User: The target is the SCP domain-containing protein from Chenopodium quinoa.

Target sequence: MSSYAYESRTYSYSPPYHGSPHISPAQPTSDIDLYMKVQNDARNVVGVPPLSWDNRLAAYAQWWANQRPYDCALQHSRGPYGENIFWGSGGSDWSPAFAAQYWVDEKKWYDYNSNSCAYGKDCGHYTQIVWKSSTRVGCAKVVCYNGRGVFITCNYDPPGNYIGSRPY

Starting nanobody, numbered sequentially along the chain: QVQLQESGGGLVQPGGSLRLSCAASGLGFDSSIMSWYRQAPGKERELVATTTPSGLATQYADSVKGRFTISRDNAKNTVSLQMNSLKPEDTAVYYCNLFLLRWDDRSDYWGQGTQVTVSS

In silico complex, binder last:
């Protein structure tokens, strides 16, 4: 397995703003720190400037999270941003900080010198978090219906995880 | 093919302490979310404590915060629950859980459980 590159979002087309749709409010300030501290600590460890919170990315993340309550599927939005997603089983209130740490823990499997991920592992959440040219992040969380779990998503702009490129 | 074995349960007086341990065999421990759940008679199984693969992030049920501590030793494939200031309400069967979150598969593994009884 040579490259870890993770094409989580991909392309083409942001879902259009429908003009009239209900748009959820931005995340409270205390939740922003829960999303950002673990990620920015990981960036600091490798000498990369911190991410800035972006309310437009958070609104996009919230729109996508609001599509998930019925199935709670671990599914990418396939918009124009980098994207990390998390699912936690029902019966627990999964913290954004826990989800962020889960993503950062992939660092154990990432080898910077070869720019590769250990066989059978996933590193794309970590590499997106430490992607130097990504400067903004926005995130959202939804508690799914009928005990199906909690879905958390973060979007990054500019997107990272380009195949063949190092994150920093 | 994960197997989990809990140990350390028993009878303890209120205010006492116990340390539960869970040994895992098989693959996937070092990539897993590890958790302790408990089930008291007549109640649903509830999450008590959970930790990320590195052990750097943890979460606790409100009823046990400040009294219980989850830790893991990835070199020994074990997860532990230190339970202090035990109360009668902590009486339950405690289960170890290993959870692997894969790209399109969500796999749980459960131990057999260990009884904790807090009674004078």
């Amino acid at each position: 397995m040579s490259s870890y590159a993770y094409e989580s979002r991909t392309y083409s087309y942001s879902p259009p703003y429908h003009g009239s749709p209900h748009i959820s409010p931005a995340q409270p300030t205390s939740d922003i720190d829960l999303y950002m501290k673990v990620q920015n600590d990981a960036r600091n460890v490798v000498g990369v400037p911190p991410l800035s919170w972006d309310n437009r990315l958070a609104a996009y993340a919230q729109w996508w999270a609001n599509q998930r309550p019925y199935d709670c599927a671990l599914q990418h939005s396939r918009g124009p941003y980098g994207e990390n997603i998390f699912w936690g089983s029902g019966g627990s209130d999964w913290s954004p900080a826990f989800a962020a740490q889960y993503w950062v823990d992939e660092k154990k499997w990432y080898d910077y010198n070869s720019n590769s991920c250990a066989y059978g592992k996933d590193c794309g959440h970590y590499t997106q978090i430490v992607w130097k040219s990504s400067t903004r992040v926005g995130c959202a969380k939804v508690v799914c219906y009928n005990g199906r779990g909690v879905f958390i998503t973060c979007n990054y702009d500019p997107p990272g995880n380009y195949i063949g490129s190092r994150p920093y | 093919q994960v197997q989990l074995q809990e140990s350390g349960g028993g009878l303890v007086q209120p205010g006492g302490s116990l340390r539960l341990s869970c040994a895992a065999s098989g693959l996937g421990f070092d990539s897993s979310i590890m958790s302790w759940y408990r089930q008291a008679p007549g109640k649903e199984r509830e999450l008590v404590a959970t930790t990320t693969p590195s052990g750097l992030a943890t979460q606790y049920a409100d009823s046990v915060k400040g009294r219980f501590t989850i830790s893991r030793d990835n070199a020994k494939n074990t997860v532990s629950l230190q339970m202090n200031s035990l109360k009668p309400e902590d009486t339950a069967v405690y289960y170890c859980n290993l959870f692997l979150l894969r790209w399109d598969d969500r796999s749980d593994y459960w131990g057999q459980g260990t009884q904790v009884t807090v009674s004078s």

Expert: All structures and binding effects discussed here are computed, not measured.

User: Might the R106I variant be expected to bind the target more poorly?

Expert: Yes, far poorer binding is expected. Arg106, in the binder's CDR3, lies against the target's Trp87 and hydrogen-bonds to the Cys72 backbone. With isoleucine, no reliable pose emerges. A short, branched side chain probably cannot cover the tryptophan as arginine does, so the starting design remains the running best.

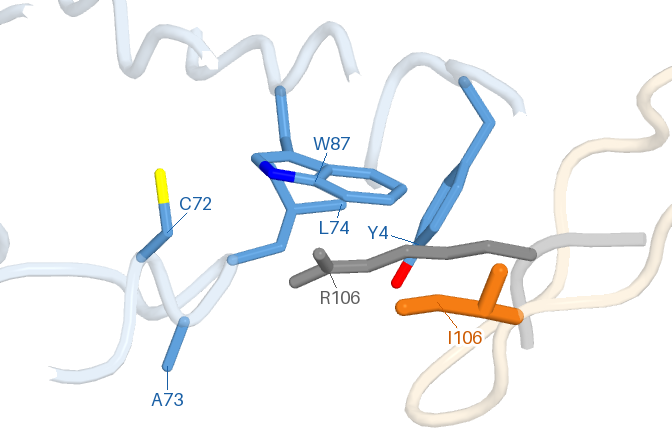
R106I near target Cys72 and Trp87, with the old side chain gray, the new one orange and target residues blue. Each close-up shows one of several predicted models, with close polar atoms joined by dashes; only those that persist from model to model count as bonds in the text.

User: Consider S54R. Does it raise, lower, or preserve predicted binding?

Expert: It lowers it sharply. Ser54 in CDR2 hydrogen-bonds through both backbone and side chain to Asp105 on a target helix, whereas the variant's placement is uncertain. Arginine complements aspartate in charge, but is probably too long for this close fit.

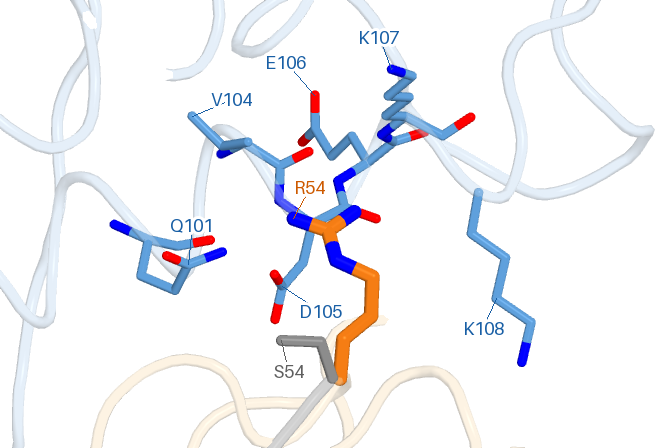
S54R laid onto the earlier pose, near target Gln101, Asp105 and Lys108.

User: True or false: the variant with L56F and Q59A is predicted to bind less tightly than the running best.

Expert: True, much less tightly, with no dependable pose. In CDR2, Leu56 rests on the target's Gln101, while Gln59 hydrogen-bonds to the target backbone at Asp93 and Ser95 and touches Trp94 and Phe98. Alanine cannot make those bonds and phenylalanine adds bulk, so either substitution could be responsible.

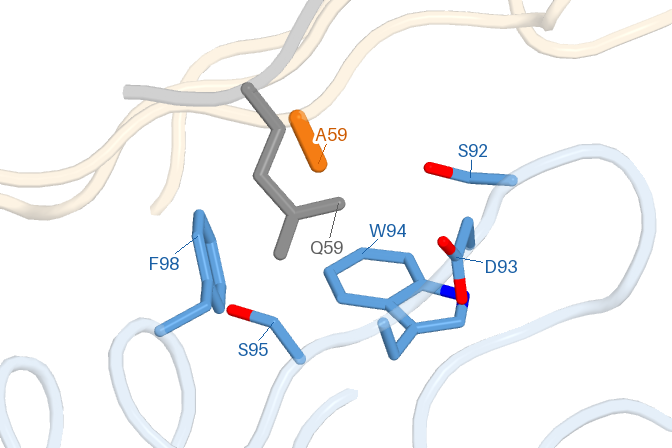
Q59A beside target Asp93, Trp94, Ser95 and Phe98.

User: Is predicted binding gained or reduced with I33W and L101A?

Expert: Greatly reduced. Ile33 in CDR1 nestles against the target's Phe86, Phe98 and Tyr102, and Leu101 in CDR3 meets its Leu74, Phe86 and Tyr102. The variant cannot be placed with confidence. Tryptophan may crowd this aromatic patch and alanine may leave a gap, but their effects cannot be separated.

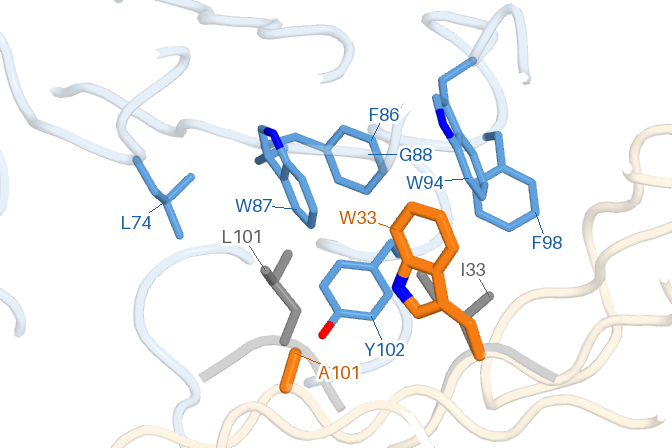
I33W and L101A laid onto the earlier pose, by target Phe86, Phe98 and Tyr102.

User: Do L56V and A57M hurt the binder's predicted binding?

Expert: No, it is expected to be essentially unchanged. In CDR2, Val56 touches the target's Gln101 as leucine does, and Met57 keeps alanine's contacts with Phe98 and Gln101 while reaching Ala97. Binder Gln59 adds a hydrogen bond to target Ser95, but binder Thr52 loses touch with target Tyr102. This edge seems tolerant, and the running best stays the same.

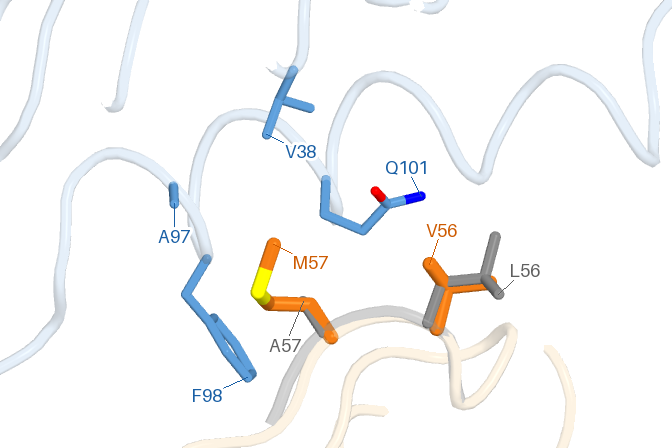
L56V and A57M beside target Ala97, Phe98 and Gln101.

User: Would you expect I33V with F99E to loosen this binder's hold?

Expert: Yes, the predicted hold loosens. Of the aromatic residues Ile33 touches on the target, the smaller valine keeps only Tyr102. Phe99 in CDR3 leans on target Trp87, whereas glutamate finds no lasting partner. Binder Asp30 also loses its salt bridge to target Lys121. Reduced hydrophobic packing is a plausible cause, through either substitution or both.

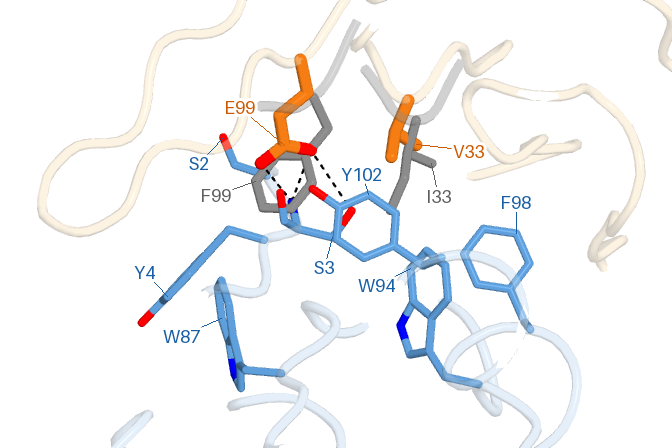
I33V and F99E with target Trp87, Phe98 and Tyr102.

User: Might the T52D variant be expected to bind more poorly?

Expert: Yes, much weaker binding is expected, and the pose becomes unclear. Thr52 in CDR2 fits against the target's Phe98, Gln101 and Tyr102 and hydrogen-bonds to its Asp105. Aspartate would put a negative charge among aromatic rings and beside another carboxylate, which is likely costly.

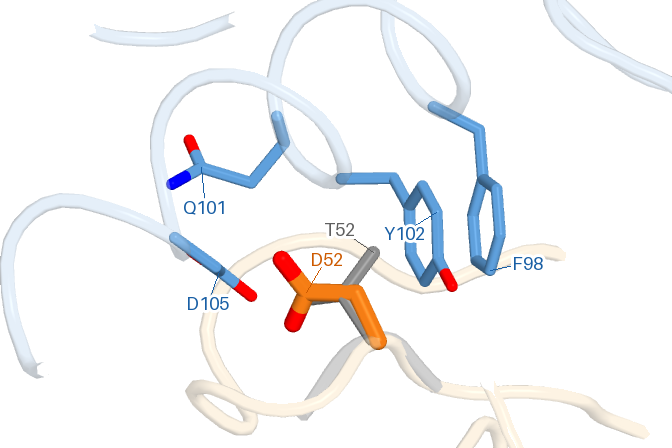
T52D laid onto the earlier pose, among target Phe98, Gln101, Tyr102 and Asp105.

User: Consider S31M. Does it raise, lower, or preserve predicted binding?

Expert: It lowers it substantially. Ser31 in CDR1 hydrogen-bonds to the target's Lys121, while methionine only rests against Lys121 and Trp109. The added packing apparently cannot replace a small polar group.

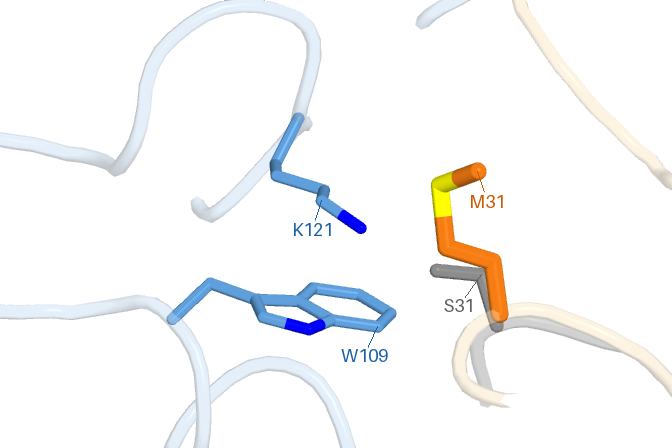
S31M next to target Trp109 and Lys121.

User: True or false: the D108N variant is predicted to bind less tightly than the running best.

Expert: False; it should bind more tightly, and it becomes the running best. Neither aspartate nor asparagine at this CDR3 position keeps a steady contact here, so direct contacts do not explain the gain. Elsewhere, binder Ile33 reaches target Trp94, and binder Arg102 hydrogen-bonds to the target's Gly120 backbone. Removing the charge may let the loop settle differently.

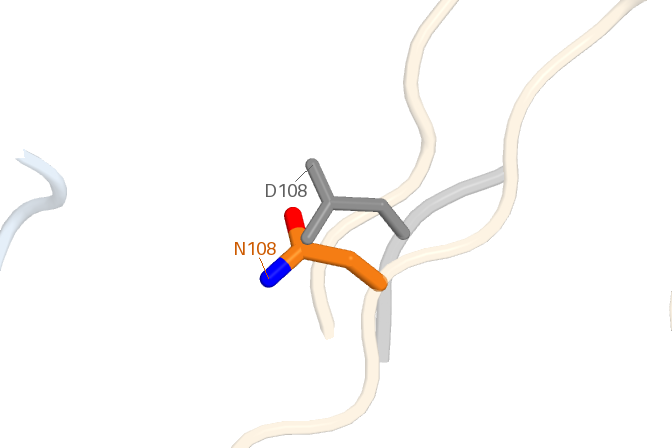
D108N, with no target residue close enough to be drawn.

User: Is predicted binding gained or reduced with S31W?

Expert: Reduced, by a wide margin. Tryptophan trades serine's hydrogen bond to target Lys121 for simple packing, and the binder shifts. Its Asp30 loses the target's Trp109 and Lys121, and its Ile33 leaves Phe86. Together with methionine, this suggests that position 31 is ill suited to large hydrophobic residues.

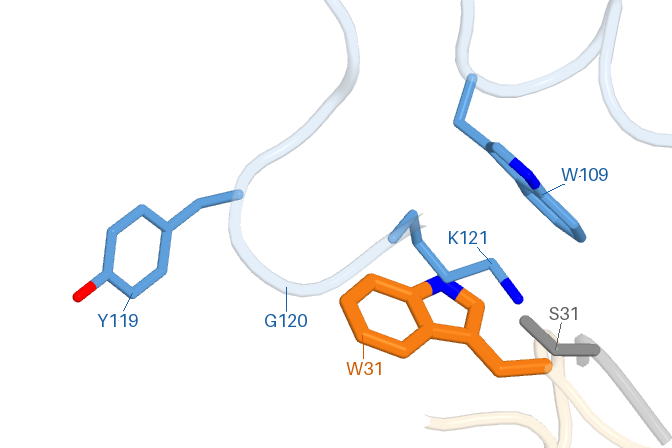
S31W near target Trp109, Gly120 and Lys121.

User: Does R106Y hurt the binder's predicted binding?

Expert: No, it is predicted to help, and this variant is the new running best. Tyrosine gives up arginine's hydrogen bond to the target's Cys72 backbone and its contacts with Ala73 and Leu74, but stays on Trp87. Binder Trp103 gains hydrogen bonds to target His76 and Asp122. A broad, flat group, which isoleucine lacks, seems to matter more at 106 than positive charge.

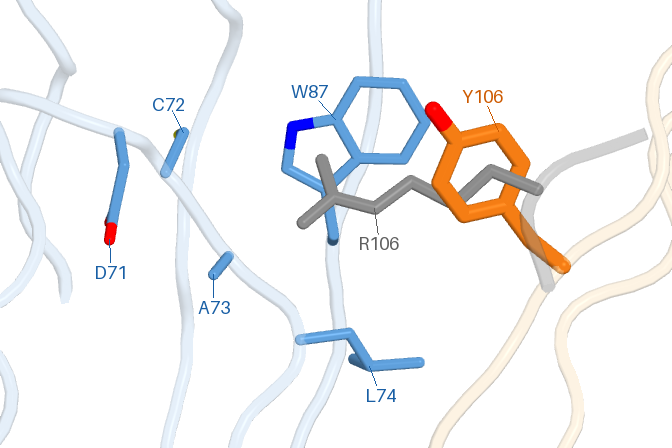
R106Y beside target Cys72, Ala73, Leu74 and Trp87.

User: Would you expect W103M to loosen the hold?

Expert: Yes, the modelled hold loosens greatly. Trp103 in CDR3 hydrogen-bonds to the target's His76 and Asp122 and lies against His76, Gly124 and His125. Methionine sustains none of this. Binder Leu101 also leaves target Leu74 and Phe86, and binder Arg102 loses its salt bridge to Asp122. The indole ring probably anchors this stretch of the loop.

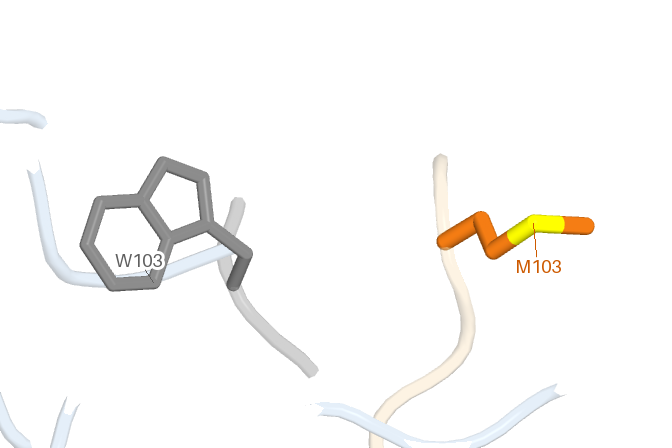
W103M, with the old binder laid onto the new pose and no target residue close enough to be drawn.

User: Might the variant with F99L and D105S be expected to bind more poorly?

Expert: No; it should bind better, and both CDR3 substitutions join the running best. Leu99 keeps phenylalanine's contact with target Trp87, and binder Ser105, like the aspartate it replaces, only grazes target Leu74. The binder's Leu101 moves from Leu74 to Trp87, its Tyr106 reaches Leu74, and its framework Leu47 meets target Ser92, although Trp103 loses some contacts. Repacking or removal of a negative charge may help, but neither substitution can be credited alone.

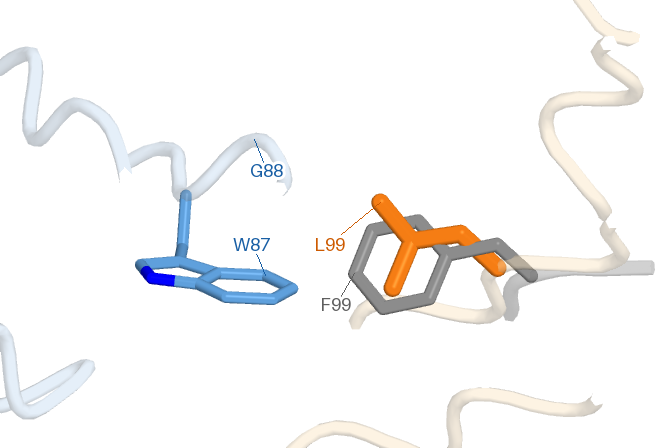
F99L next to target Trp87 and Gly88.

User: Consider Y106E. Does it raise, lower, or preserve predicted binding?

Expert: It lowers it steeply. Tyr106 covers the target's Leu74 and Trp87, while glutamate merely brushes Trp87 and residues near the target's N-terminus. The pose moves, with binder Asp30 switching from target Lys121 to Lys108 and binder Ile33 leaving Phe86. A short, acidic side chain appears to be a poor match for this hydrophobic surface.

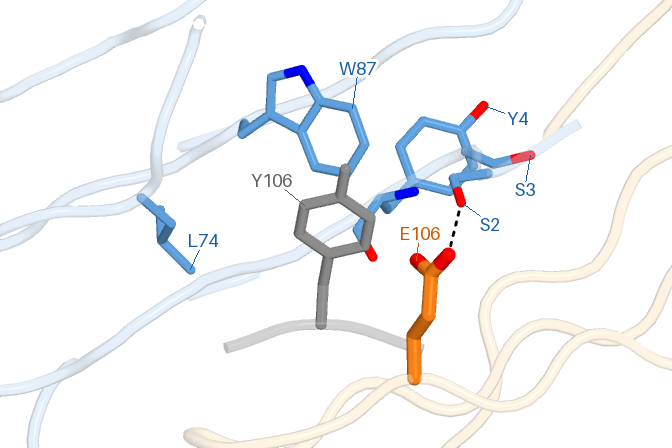
Y106E with target Tyr4, Leu74 and Trp87.

User: True or false: the L100R variant is predicted to bind less tightly than the running best.

Expert: False; predicted binding is roughly equal, and the substitution is not kept. Leu100 in CDR3 scarcely meets the target's Tyr102. Arginine adds a hydrogen bond to the target's Gly120 backbone but sits near the like-charged Lys121, and binder Ser31 loses its bonds to Trp109 and Lys121. These effects may cancel.

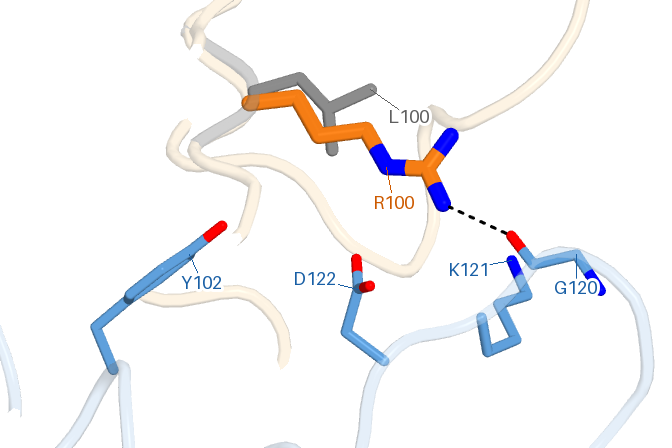
L100R near target Tyr102, Gly120 and Lys121.

User: Is predicted binding gained or reduced with R102P?

Expert: Heavily reduced. Arg102 in CDR3 forms a salt bridge with the target's Asp122 and a hydrogen bond to the Gly120 backbone. Proline instead sits against target Phe86 and Tyr102 in a displaced pose, where binder Asp30 and Ser31 lose their bonds to Lys121. Both the missing charge and proline's constraint on the backbone may contribute.

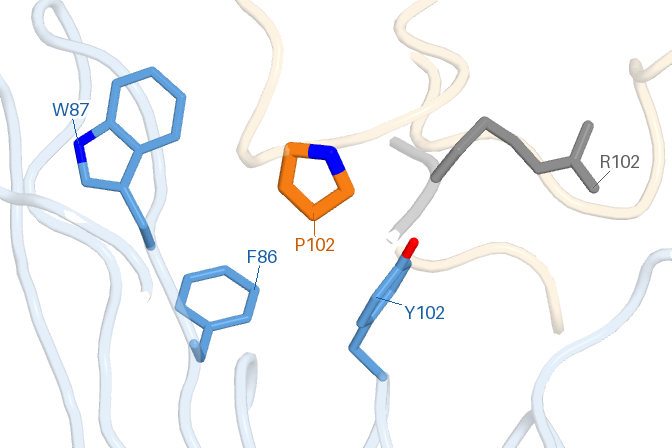
R102P, with the old binder laid onto the new pose, near target Phe86, Trp87 and Tyr102.

User: Which design is best overall?

Expert: The one carrying D108N, R106Y, F99L and D105S, all in CDR3. It is predicted to bind far better than the starting design, with a confidently modelled interface in which its Asn108 now hydrogen-bonds to target Ser89.

Its sequence is: QVQLQESGGGLVQPGGSLRLSCAASGLGFDSSIMSWYRQAPGKERELVATTTPSGLATQYADSVKGRFTISRDNAKNTVSLQMNSLKPEDTAVYYCNLLLLRWDSYSNYWGQGTQVTVSS

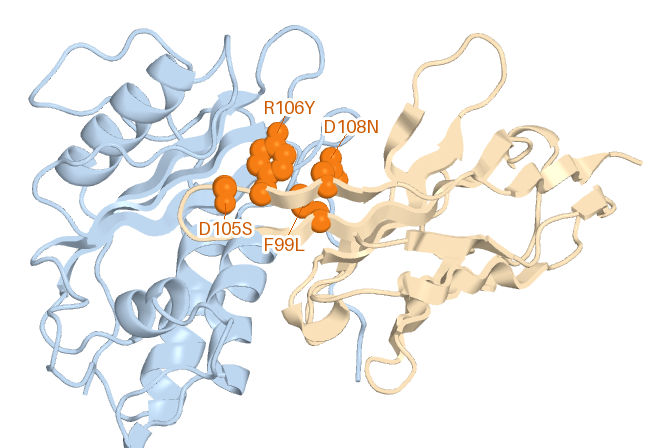
The final complex, with the target pale blue, the binder pale orange and side chains that differ from the start as orange spheres.

User: What does this target want from a binder?

Expert: The predictions favor hydrophobic cover for the target's aromatic patch of Phe86, Trp87, Trp94, Phe98 and Tyr102. The binder supplies it with medium-sized aliphatic residues at 33, 99 and 101, though these were changed only in pairs, and with a broad side chain at 106, where tyrosine does best.

Around that patch, they favor well-fitted polar contacts: small hydroxyl residues at 52 and 54 for target Asp105, serine at 31 for Lys121, arginine at 102 for Asp122, tryptophan at 103 for His76, and probably glutamine at 59 for the backbone of Asp93 and Ser95. Neutral residues appear to suit binder position 108 and possibly 105, while 56, 57 and 100 allow some variation.

The predictions argue against bulk at 31 or 54, acidic residues at 52, 106 and probably 99, isoleucine at 106, proline at 102, and giving up the ring at 103.